The starting design is a 91-residue minibinder against a ketopantoate reductase family protein from Bacteroidaceae. It lays its second and third helices across a largely hydrophobic patch of the target, with a little extra contact from its first strand. Nothing here is measured: the structures and the effects of the mutations are all computed predictions.

Target sequence: MKILIYGAGVVGCTYGWQLSKAGCDVTVLVRNGQKEFVQKNGIHIICSDFREKVRKDTDIIFKPTVIDELSSNNDFEYIIVSTNKLQLSTILPSLSKSAGKANVVFFQNNWDVFTEIDKYLKPEQYFLLSPLWSEVEKKIKAYIVPFQV

Starting binder sequence: GDISIKIRGEVLADGGGRIEVETNDPELKADLEALFAEILSEEGHDRAVEHNKRLLAILERHGVPEDLQGEALAIVSFFLFLLHVAQKANQ

A model of the two together, with the target as the first chain:
Amino acid sequence: MKILIYGAGVVGCTYGWQLSKAGCDVTVLVRNGQKEFVQKNGIHIICSDFREKVRKDTDIIFKPTVIDELSSNNDFEYIIVSTNKLQLSTILPSLSKSAGKANVVFFQNNWDVFTEIDKYLKPEQYFLLSPLWSEVEKKIKAYIVPFQV
Amino acid sequence: GDISIKIRGEVLADGGGRIEVETNDPELKADLEALFAEILSEEGHDRAVEHNKRLLAILERHGVPEDLQGEALAIVSFFLFLLHVAQKANQ
Repeated sequence: MKILIYGAGVVGCTYGWQLSKAGCDVTVLVRNGQKEFVQKNGIHIICSDFREKVRKDTDIIFKPTVIDELSSNNDFEYIIVSTNKLQLSTILPSLSKSAGKANVVFFQNNWDVFTEIDKYLKPEQYFLLSPLWSEVEKKIKAYIVPFQV
Repeated sequence: GDISIKIRGEVLADGGGRIEVETNDPELKADLEALFAEILSEEGHDRAVEHNKRLLAILERHGVPEDLQGEALAIVSFFLFLLHVAQKANQ
């Protein structure tokens, strides 16, 4: 599965790292001028994970394929976008022209962004996901089903 | 009264899925079960955004608090995405 992480933000790179560990072919799109630095040094991921009742700390170097330009004839299956709402409207015009046939996966906490995304992408081309579960489980209990590829 | 919702989903390796709801509101339950049956139908696949919008409309119509709407959408949206990926892997 060929996946693009759109930008080198913390959320996107953390998901990219987890997807790479699961056997996905992960590429990270960085800003112009950052490619050589990120290629040389990798992406330093430091995180604490409390989801399994105990704290897990991670301190690793993630070294995905790095690009600084996206062509509309790309062969990515999924493009993951984890920008905030303000940045989303800024990137959508360029993203819609360069996504090609890839499915776009937006990580957003605001479900009202459908209106803005619909201006640029067809509903069949994108998914809108929340990056975080609610920590309050008294009224909603959620199970993330393990996915095997 | 206070609305409670529990949503639970399972995606199988063969591209099949199950999604269930427990709620103290019988009319909400009926509407959600109808939506889930449509999601799992042959014609329902690859319509994730439409299903998310319909889910939001159902939750708003029943007066579900906005934060619970967000949590339900998060669960269902991940289920829809995983279902899509699993079905694509079986083609």

Binder helix 2 sits against the target's Phe114, Tyr126 and Phe127 and forms a salt bridge to its Asp118. Helix 3 runs from the target's Trp111 past Leu129 to Tyr78. All mutations below are in the binder, and each design is built on the running best and compared with it.

D46N changes a binder loop aspartate that only grazes the target's Glu124. The design ranks better and becomes the running best. Asn46 hydrogen-bonds to the backbone of target Glu124 and Tyr126 and rests against Glu124 and Phe127. The binder also shifts, bringing its Val85 onto the target's Met1 and Tyr78. The likely explanation is that an amide can donate hydrogen bonds to backbone carbonyls, which a carboxylate of the same size cannot.

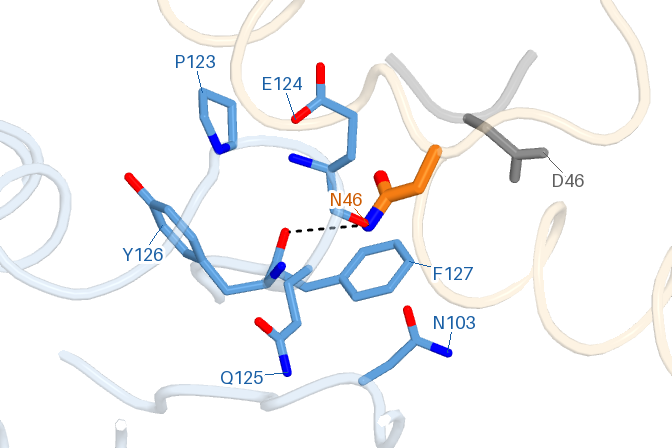
D46N near target Glu124, Tyr126 and Phe127, with the old side chain gray, the new one orange and target residues blue. These views use one predicted model apiece and draw its polar contacts as dashes; some don't hold up in repeat predictions, and the text doesn't count them.

N52D makes the opposite swap in helix 2, where Asn52 lightly touches the target's Phe114 and Leu128. It is predicted to weaken binding sharply. No reliable placement of the binder emerges, so there are no new contacts to read, but a charge beside these nonpolar residues is probably costly to strip of water.

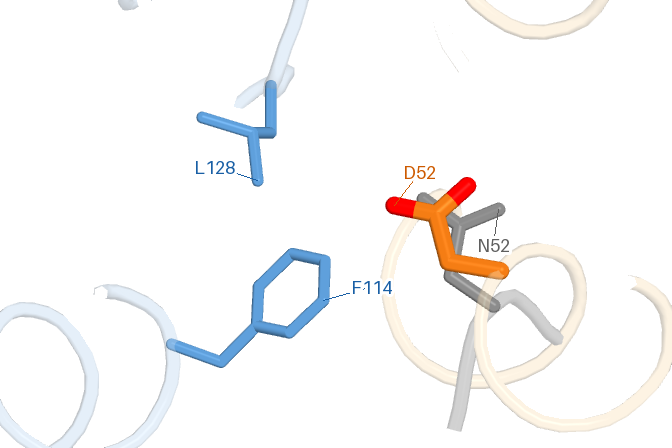
N52D beside target Phe114 and Leu128.

A74G+F78Y+H84G+V85P alters helix 3. Binder Ala74 brushes target Ser130, and binder Phe78 lies against target Phe107, Leu129 and Trp133. His84 hydrogen-bonds to the target's Tyr78 and contacts its Phe127, while Val85 meets its Met1 and Tyr78. The result is a large predicted loss, with no dependable pose. Glycine and proline both tend to disrupt helices, which is a plausible cause, though no single mutation can be blamed.

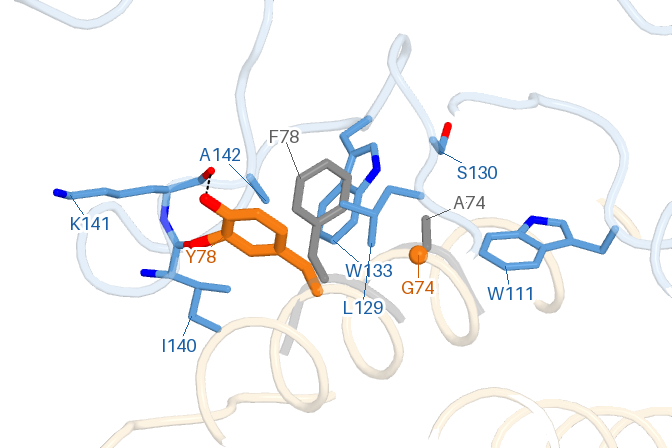
F78Y and A74G, with target Trp111, Leu129, Ser130 and Trp133.

A48D replaces a helix 2 alanine that sits on the target's Phe127. The calculation strongly disfavors it and finds no convincing arrangement of the complex. A methyl group fits comfortably against an aromatic ring, whereas aspartate presumably brings unwanted bulk and charge.

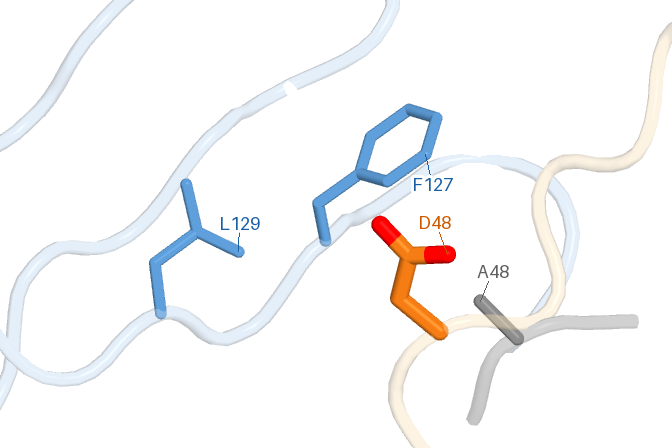
A48D next to target Phe127 and Leu129.

I75Y changes a helix 3 residue that has no consistent target contact in the running best. The ranking hardly moves, and the mutation is not kept. Tyrosine finds no lasting partner either, suggesting that this position contributes little in the current pose.

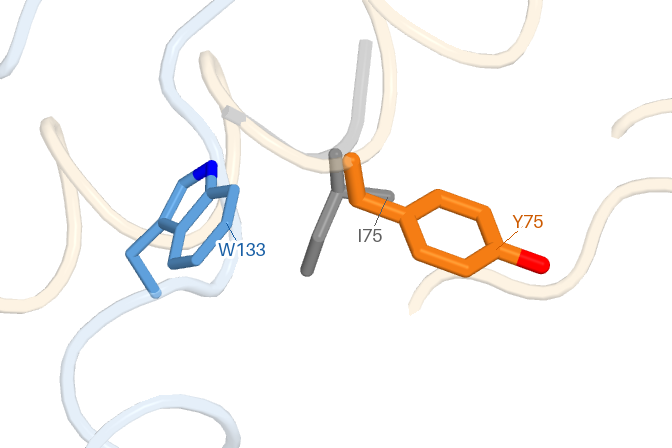
I75Y shown with target Trp133.

K53Y replaces the helix 2 lysine that lies along target Phe114 and forms the salt bridge with target Asp118. This is predicted to destabilize the complex severely, and the binder's position becomes uncertain. Lysine seems to do two jobs, offering its hydrocarbon stem to the ring and its charged tip to the carboxylate. Tyrosine could supply nonpolar surface, but it lacks the charge.

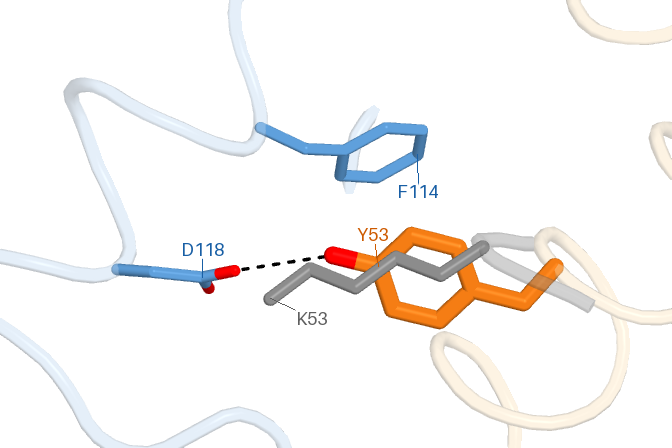
K53Y with target Phe114 and Asp118.

N52I+K53R+L56K+S77I spans both interface helices. Besides the Asn52 and Lys53 contacts already described, it affects Leu56, which skims target Trp111 and Phe114, and Ser77, which hydrogen-bonds to the backbone of target Leu128 and touches Leu129. The design ranks far worse and has no trustworthy pose. Arginine preserves the charge at 53, but isoleucine cannot make serine's hydrogen bond, and Lys56 adds a charge near nonpolar surface. Any of the four could contribute.

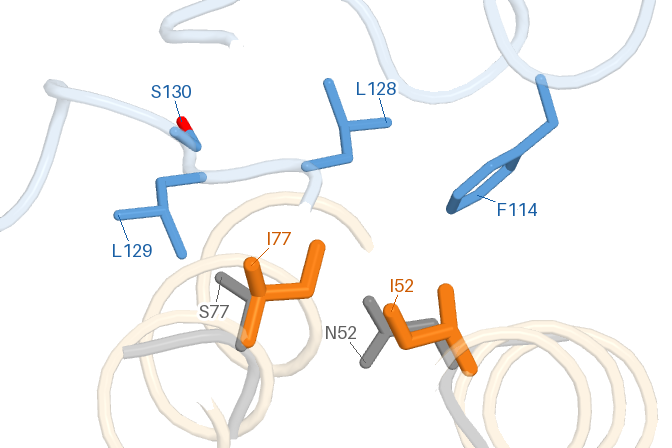
S77I and N52I laid onto the earlier design's pose, with target Phe114, Leu128, Leu129 and Ser130.

L73E swaps out the helix 3 leucine resting on the target's Trp111. Predicted binding falls steeply, and the binder has no well-defined placement. The probable cost is replacing a hydrophobic contact on the indole ring with a carboxylate that prefers water.

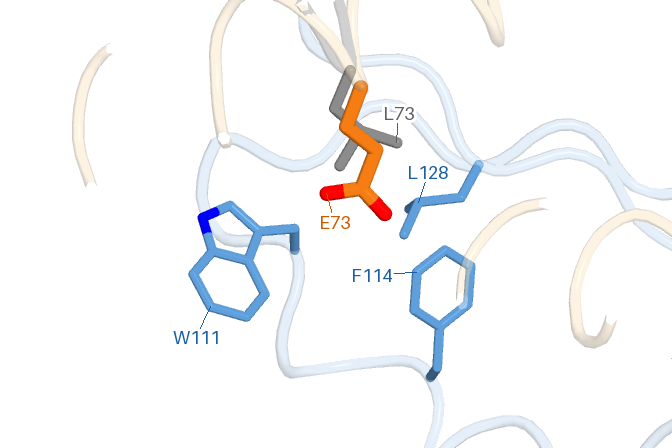
L73E overlaid on the earlier design's pose, with target Trp111, Phe114 and Leu128.

N46W+K53N+G70V+L73I changes Asn46, with its hydrogen bonds to the target backbone, and Lys53, with its salt bridge. It also changes Gly70 and Leu73, which respectively graze and lean on target Trp111. The combination is heavily disfavored by the calculation, which cannot settle on a pose. Losing both sets of polar interactions could be enough, although the individual effects cannot be separated.

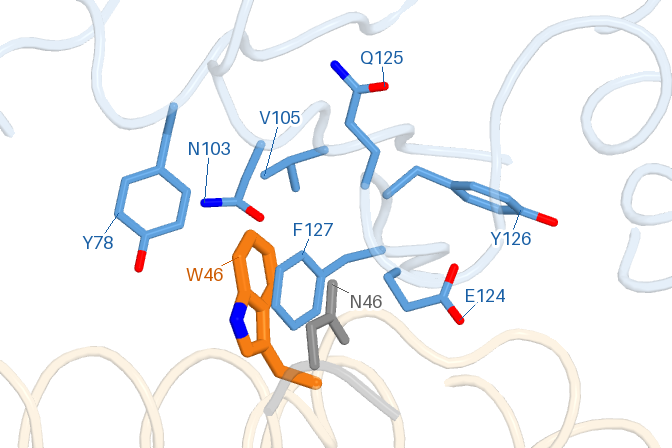
N46W laid onto the earlier design's pose, with target Glu124, Tyr126 and Phe127 among its neighbors.

In V49I+L56M+A74D+F78S, the original Val49 nestles among the target's Phe114, Pro123 and Tyr126. Leu56 and Ala74 make only glancing contacts, while Phe78 reaches target Phe107, Leu129 and Trp133. The design ranks about level with the running best and is not carried forward. In a shifted pose, Ile49 adds target Phe127, Met56 settles onto Trp111 and Phe114, and Asp74 hydrogen-bonds to Ser130, while Ser78 scarcely reaches Leu129. Gains and losses may cancel, but in this company the binder evidently does without an aromatic ring at 78.

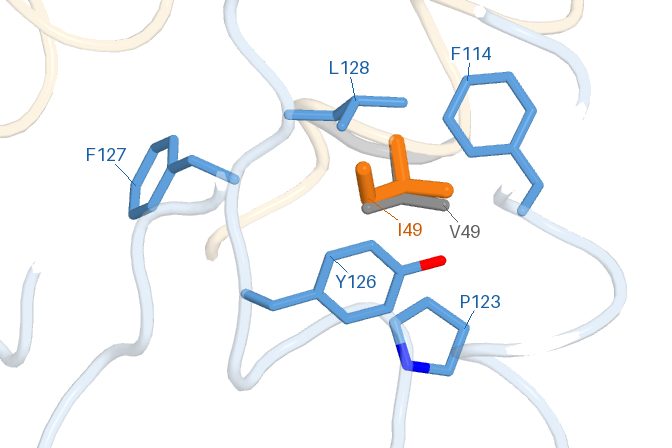
V49I among target Phe114, Pro123, Tyr126 and Phe127.

V49M alone changes that same valine, between target Phe114, Pro123 and Tyr126. The predicted loss is large, and no credible pose results. Methionine is also hydrophobic, so shape is the likelier problem. This site may prefer a compact, beta-branched side chain, which would fit the tolerance of isoleucine in the previous design.

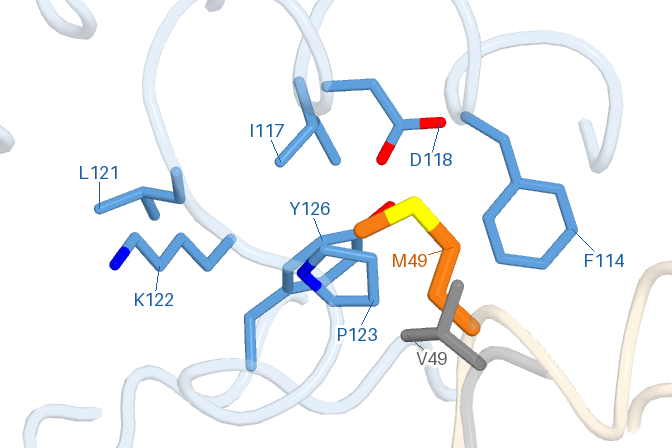
V49M overlaid on the earlier design's pose, with target Phe114, Ile117, Pro123 and Tyr126.

K53L returns to the lysine that contacts target Phe114 and Asp118. It ranks far worse, leaving the binder without a reliable position. Leucine, like tyrosine, offers nonpolar surface without a charge, so the two results together point to the salt bridge as important.

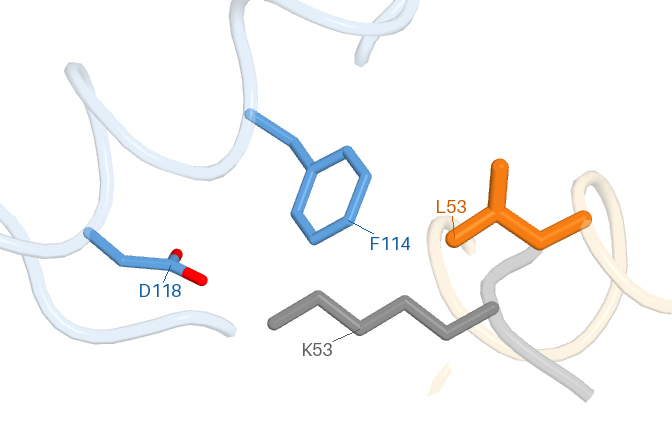
K53L beside target Phe114 and Asp118.

N46M+N52Y+G70W+K88V replaces the hydrogen-bonding Asn46 and three residues in light contact: Asn52 near target Phe114 and Leu128, Gly70 near target Trp111, and Lys88 near target Glu77, Tyr78 and Asn103. It is predicted to destabilize the complex greatly. The pose shifts, with Tyr52 contacting Phe114 and Leu128 and hydrogen-bonding to the latter's backbone, and Trp70 lying against Trp111. Val88 remains marginal, and Met46 has no steady partner. Losing the Asn46 hydrogen bonds may outweigh the added aromatic contacts; in any case, new contacts alone do not guarantee a better ranking.

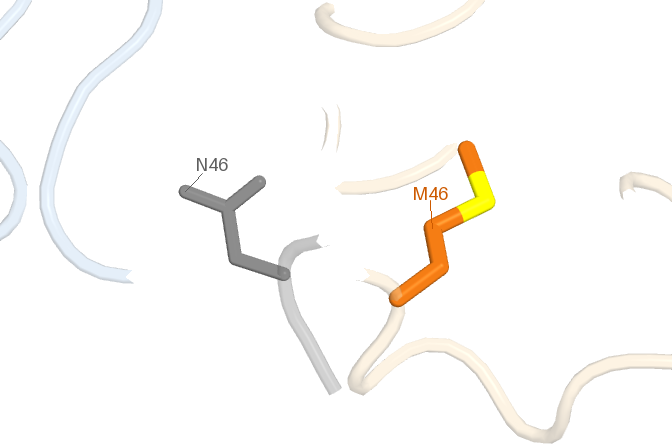
N46M, with the old binder laid onto the new pose and no target residue close enough to be drawn.

V49I+N52K+Q69M+F81Y revisits Val49 and Asn52, both beside target Phe114. It also changes Gln69, which has no regular target contact, and Phe81, which sits among the target's Tyr78, Val105, Phe127 and Leu129. The calculation disfavors it by a wide margin and gives no dependable pose. Since Ile49 is tolerated in another combination, suspicion falls on the charge at 52 or the hydroxyl entering the hydrophobic site at 81, though neither is tested alone.

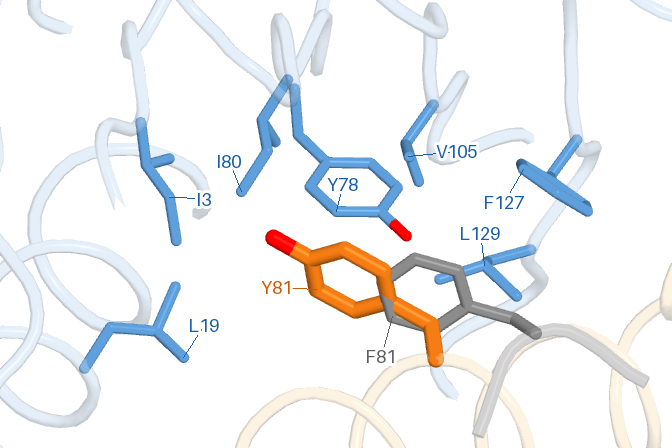
F81Y among target Tyr78, Val105, Phe127 and Leu129.

F78M replaces the binder phenylalanine that contacts target Phe107, Leu129 and Trp133. It is predicted to strengthen binding and joins D46N in the running best. Met78 retains only the Leu129 contact, so the contacts do not explain the gain. A flexible hydrophobic chain may simply fit with less strain than a rigid ring.

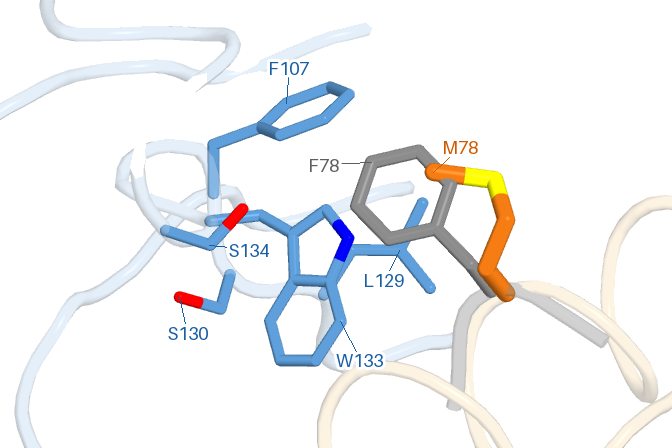
F78M with target Phe107, Leu129 and Trp133.

E71M changes a helix 3 glutamate with no persistent target contact in the running best. The design ranks worse, so Glu71 stays. Methionine makes no steady contact either, and the interface offers no clear reason for the loss.

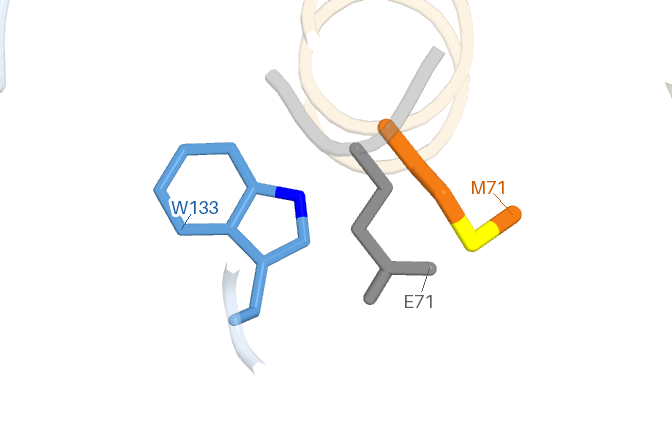
E71M shown with target Trp133.

L73I, now on its own, exchanges the leucine on target Trp111 for its isomer. The outcome is a predicted loss. Ile73 still touches Trp111, so the cause is probably subtle: branching next to the backbone may fit the ring less well, and it is generally less favorable in a helix.

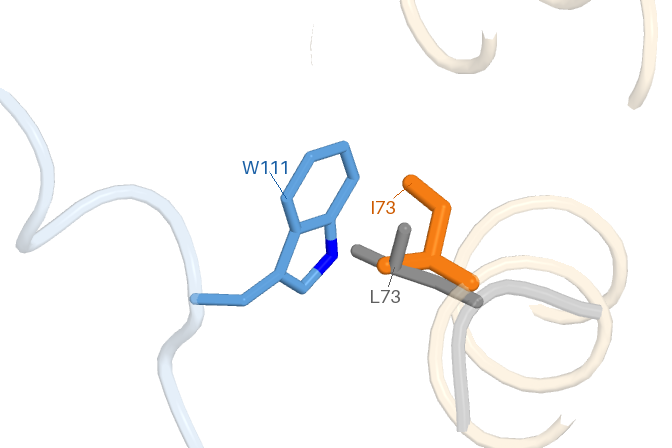
L73I against target Trp111.

I19L+L73M+A74N+L83R changes Leu73 on target Trp111 and Ala74, which grazes target Trp111 and Ser130. Binder Ile19, in strand 2, and Leu83, in helix 3, have no stable target contacts. The calculation favors this design, and it becomes the running best. Met73 keeps the Trp111 contact, Asn74 sits more firmly against Ser130, and the new residues at 19 and 83 still lack target partners. Positions 73 and 74 are plausible contributors, but effects within the binder could matter too, and none of the four is isolated.

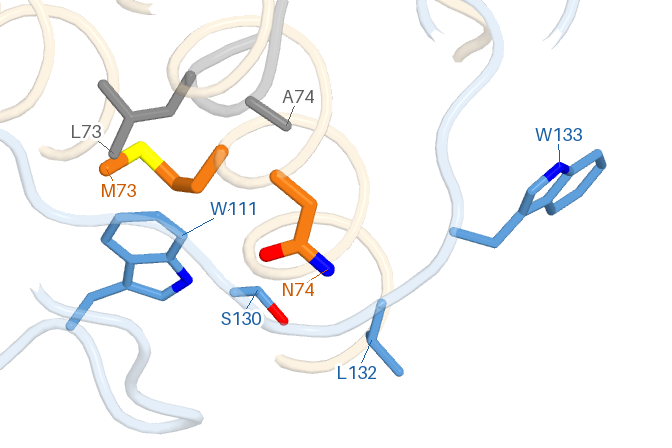
A74N and L73M, with target Trp111, Ser130, Leu132 and Trp133.

The I19L+L73M+A74N+L83R design is the best overall. Relative to the start, it carries I19L+D46N+L73M+A74N+F78M+L83R and ranks far better, and its interface is confidently predicted.

Final binder sequence: GDISIKIRGEVLADGGGRLEVETNDPELKADLEALFAEILSEEGHNRAVEHNKRLLAILERHGVPEDLQGEAMNIVSMFLFLRHVAQKANQ

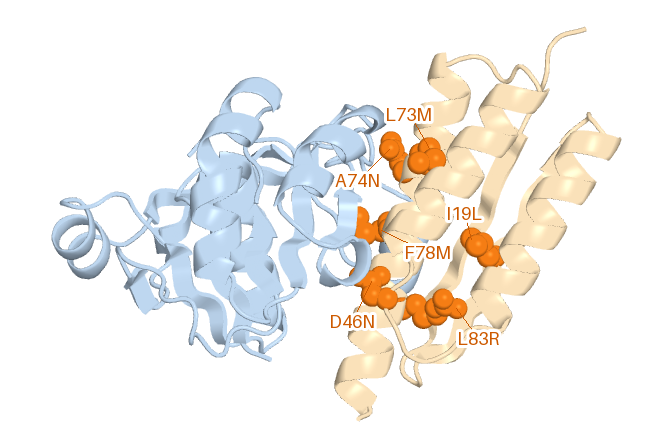
The whole final complex, with the target pale blue, the binder pale orange and side chains that differ from the start as orange spheres.

Against this target, the predictions favor two helices that cover the hydrophobic patch, secured by specific polar interactions. The best-supported of these are an asparagine at binder position 46, bonded to the backbone of target Glu124 and Tyr126, and a lysine at 53, spanning target Phe114 and Asp118. Between them, the favored residues are a small nonpolar one at 48 against target Phe127, a compact branched one at 49 and a neutral asparagine at 52.

On helix 3, the predictions favor leucine or methionine at 73 against target Trp111, and methionine over phenylalanine at 78 against target Leu129. The best design also has Asn74 by target Ser130, a small serine at 77, Phe81 in its hydrophobic site, and His84, Val85 and Lys88 around target Tyr78, although none of these positions is varied alone.

The changes to avoid, on these predictions, are acidic residues at 48, 52 or 73, uncharged replacements at 53, methionine at 49 or 71, and isoleucine at 73. Bulky replacements for Asn46, and new glycines or prolines in helix 3, also look risky, though that evidence comes only from combined mutations.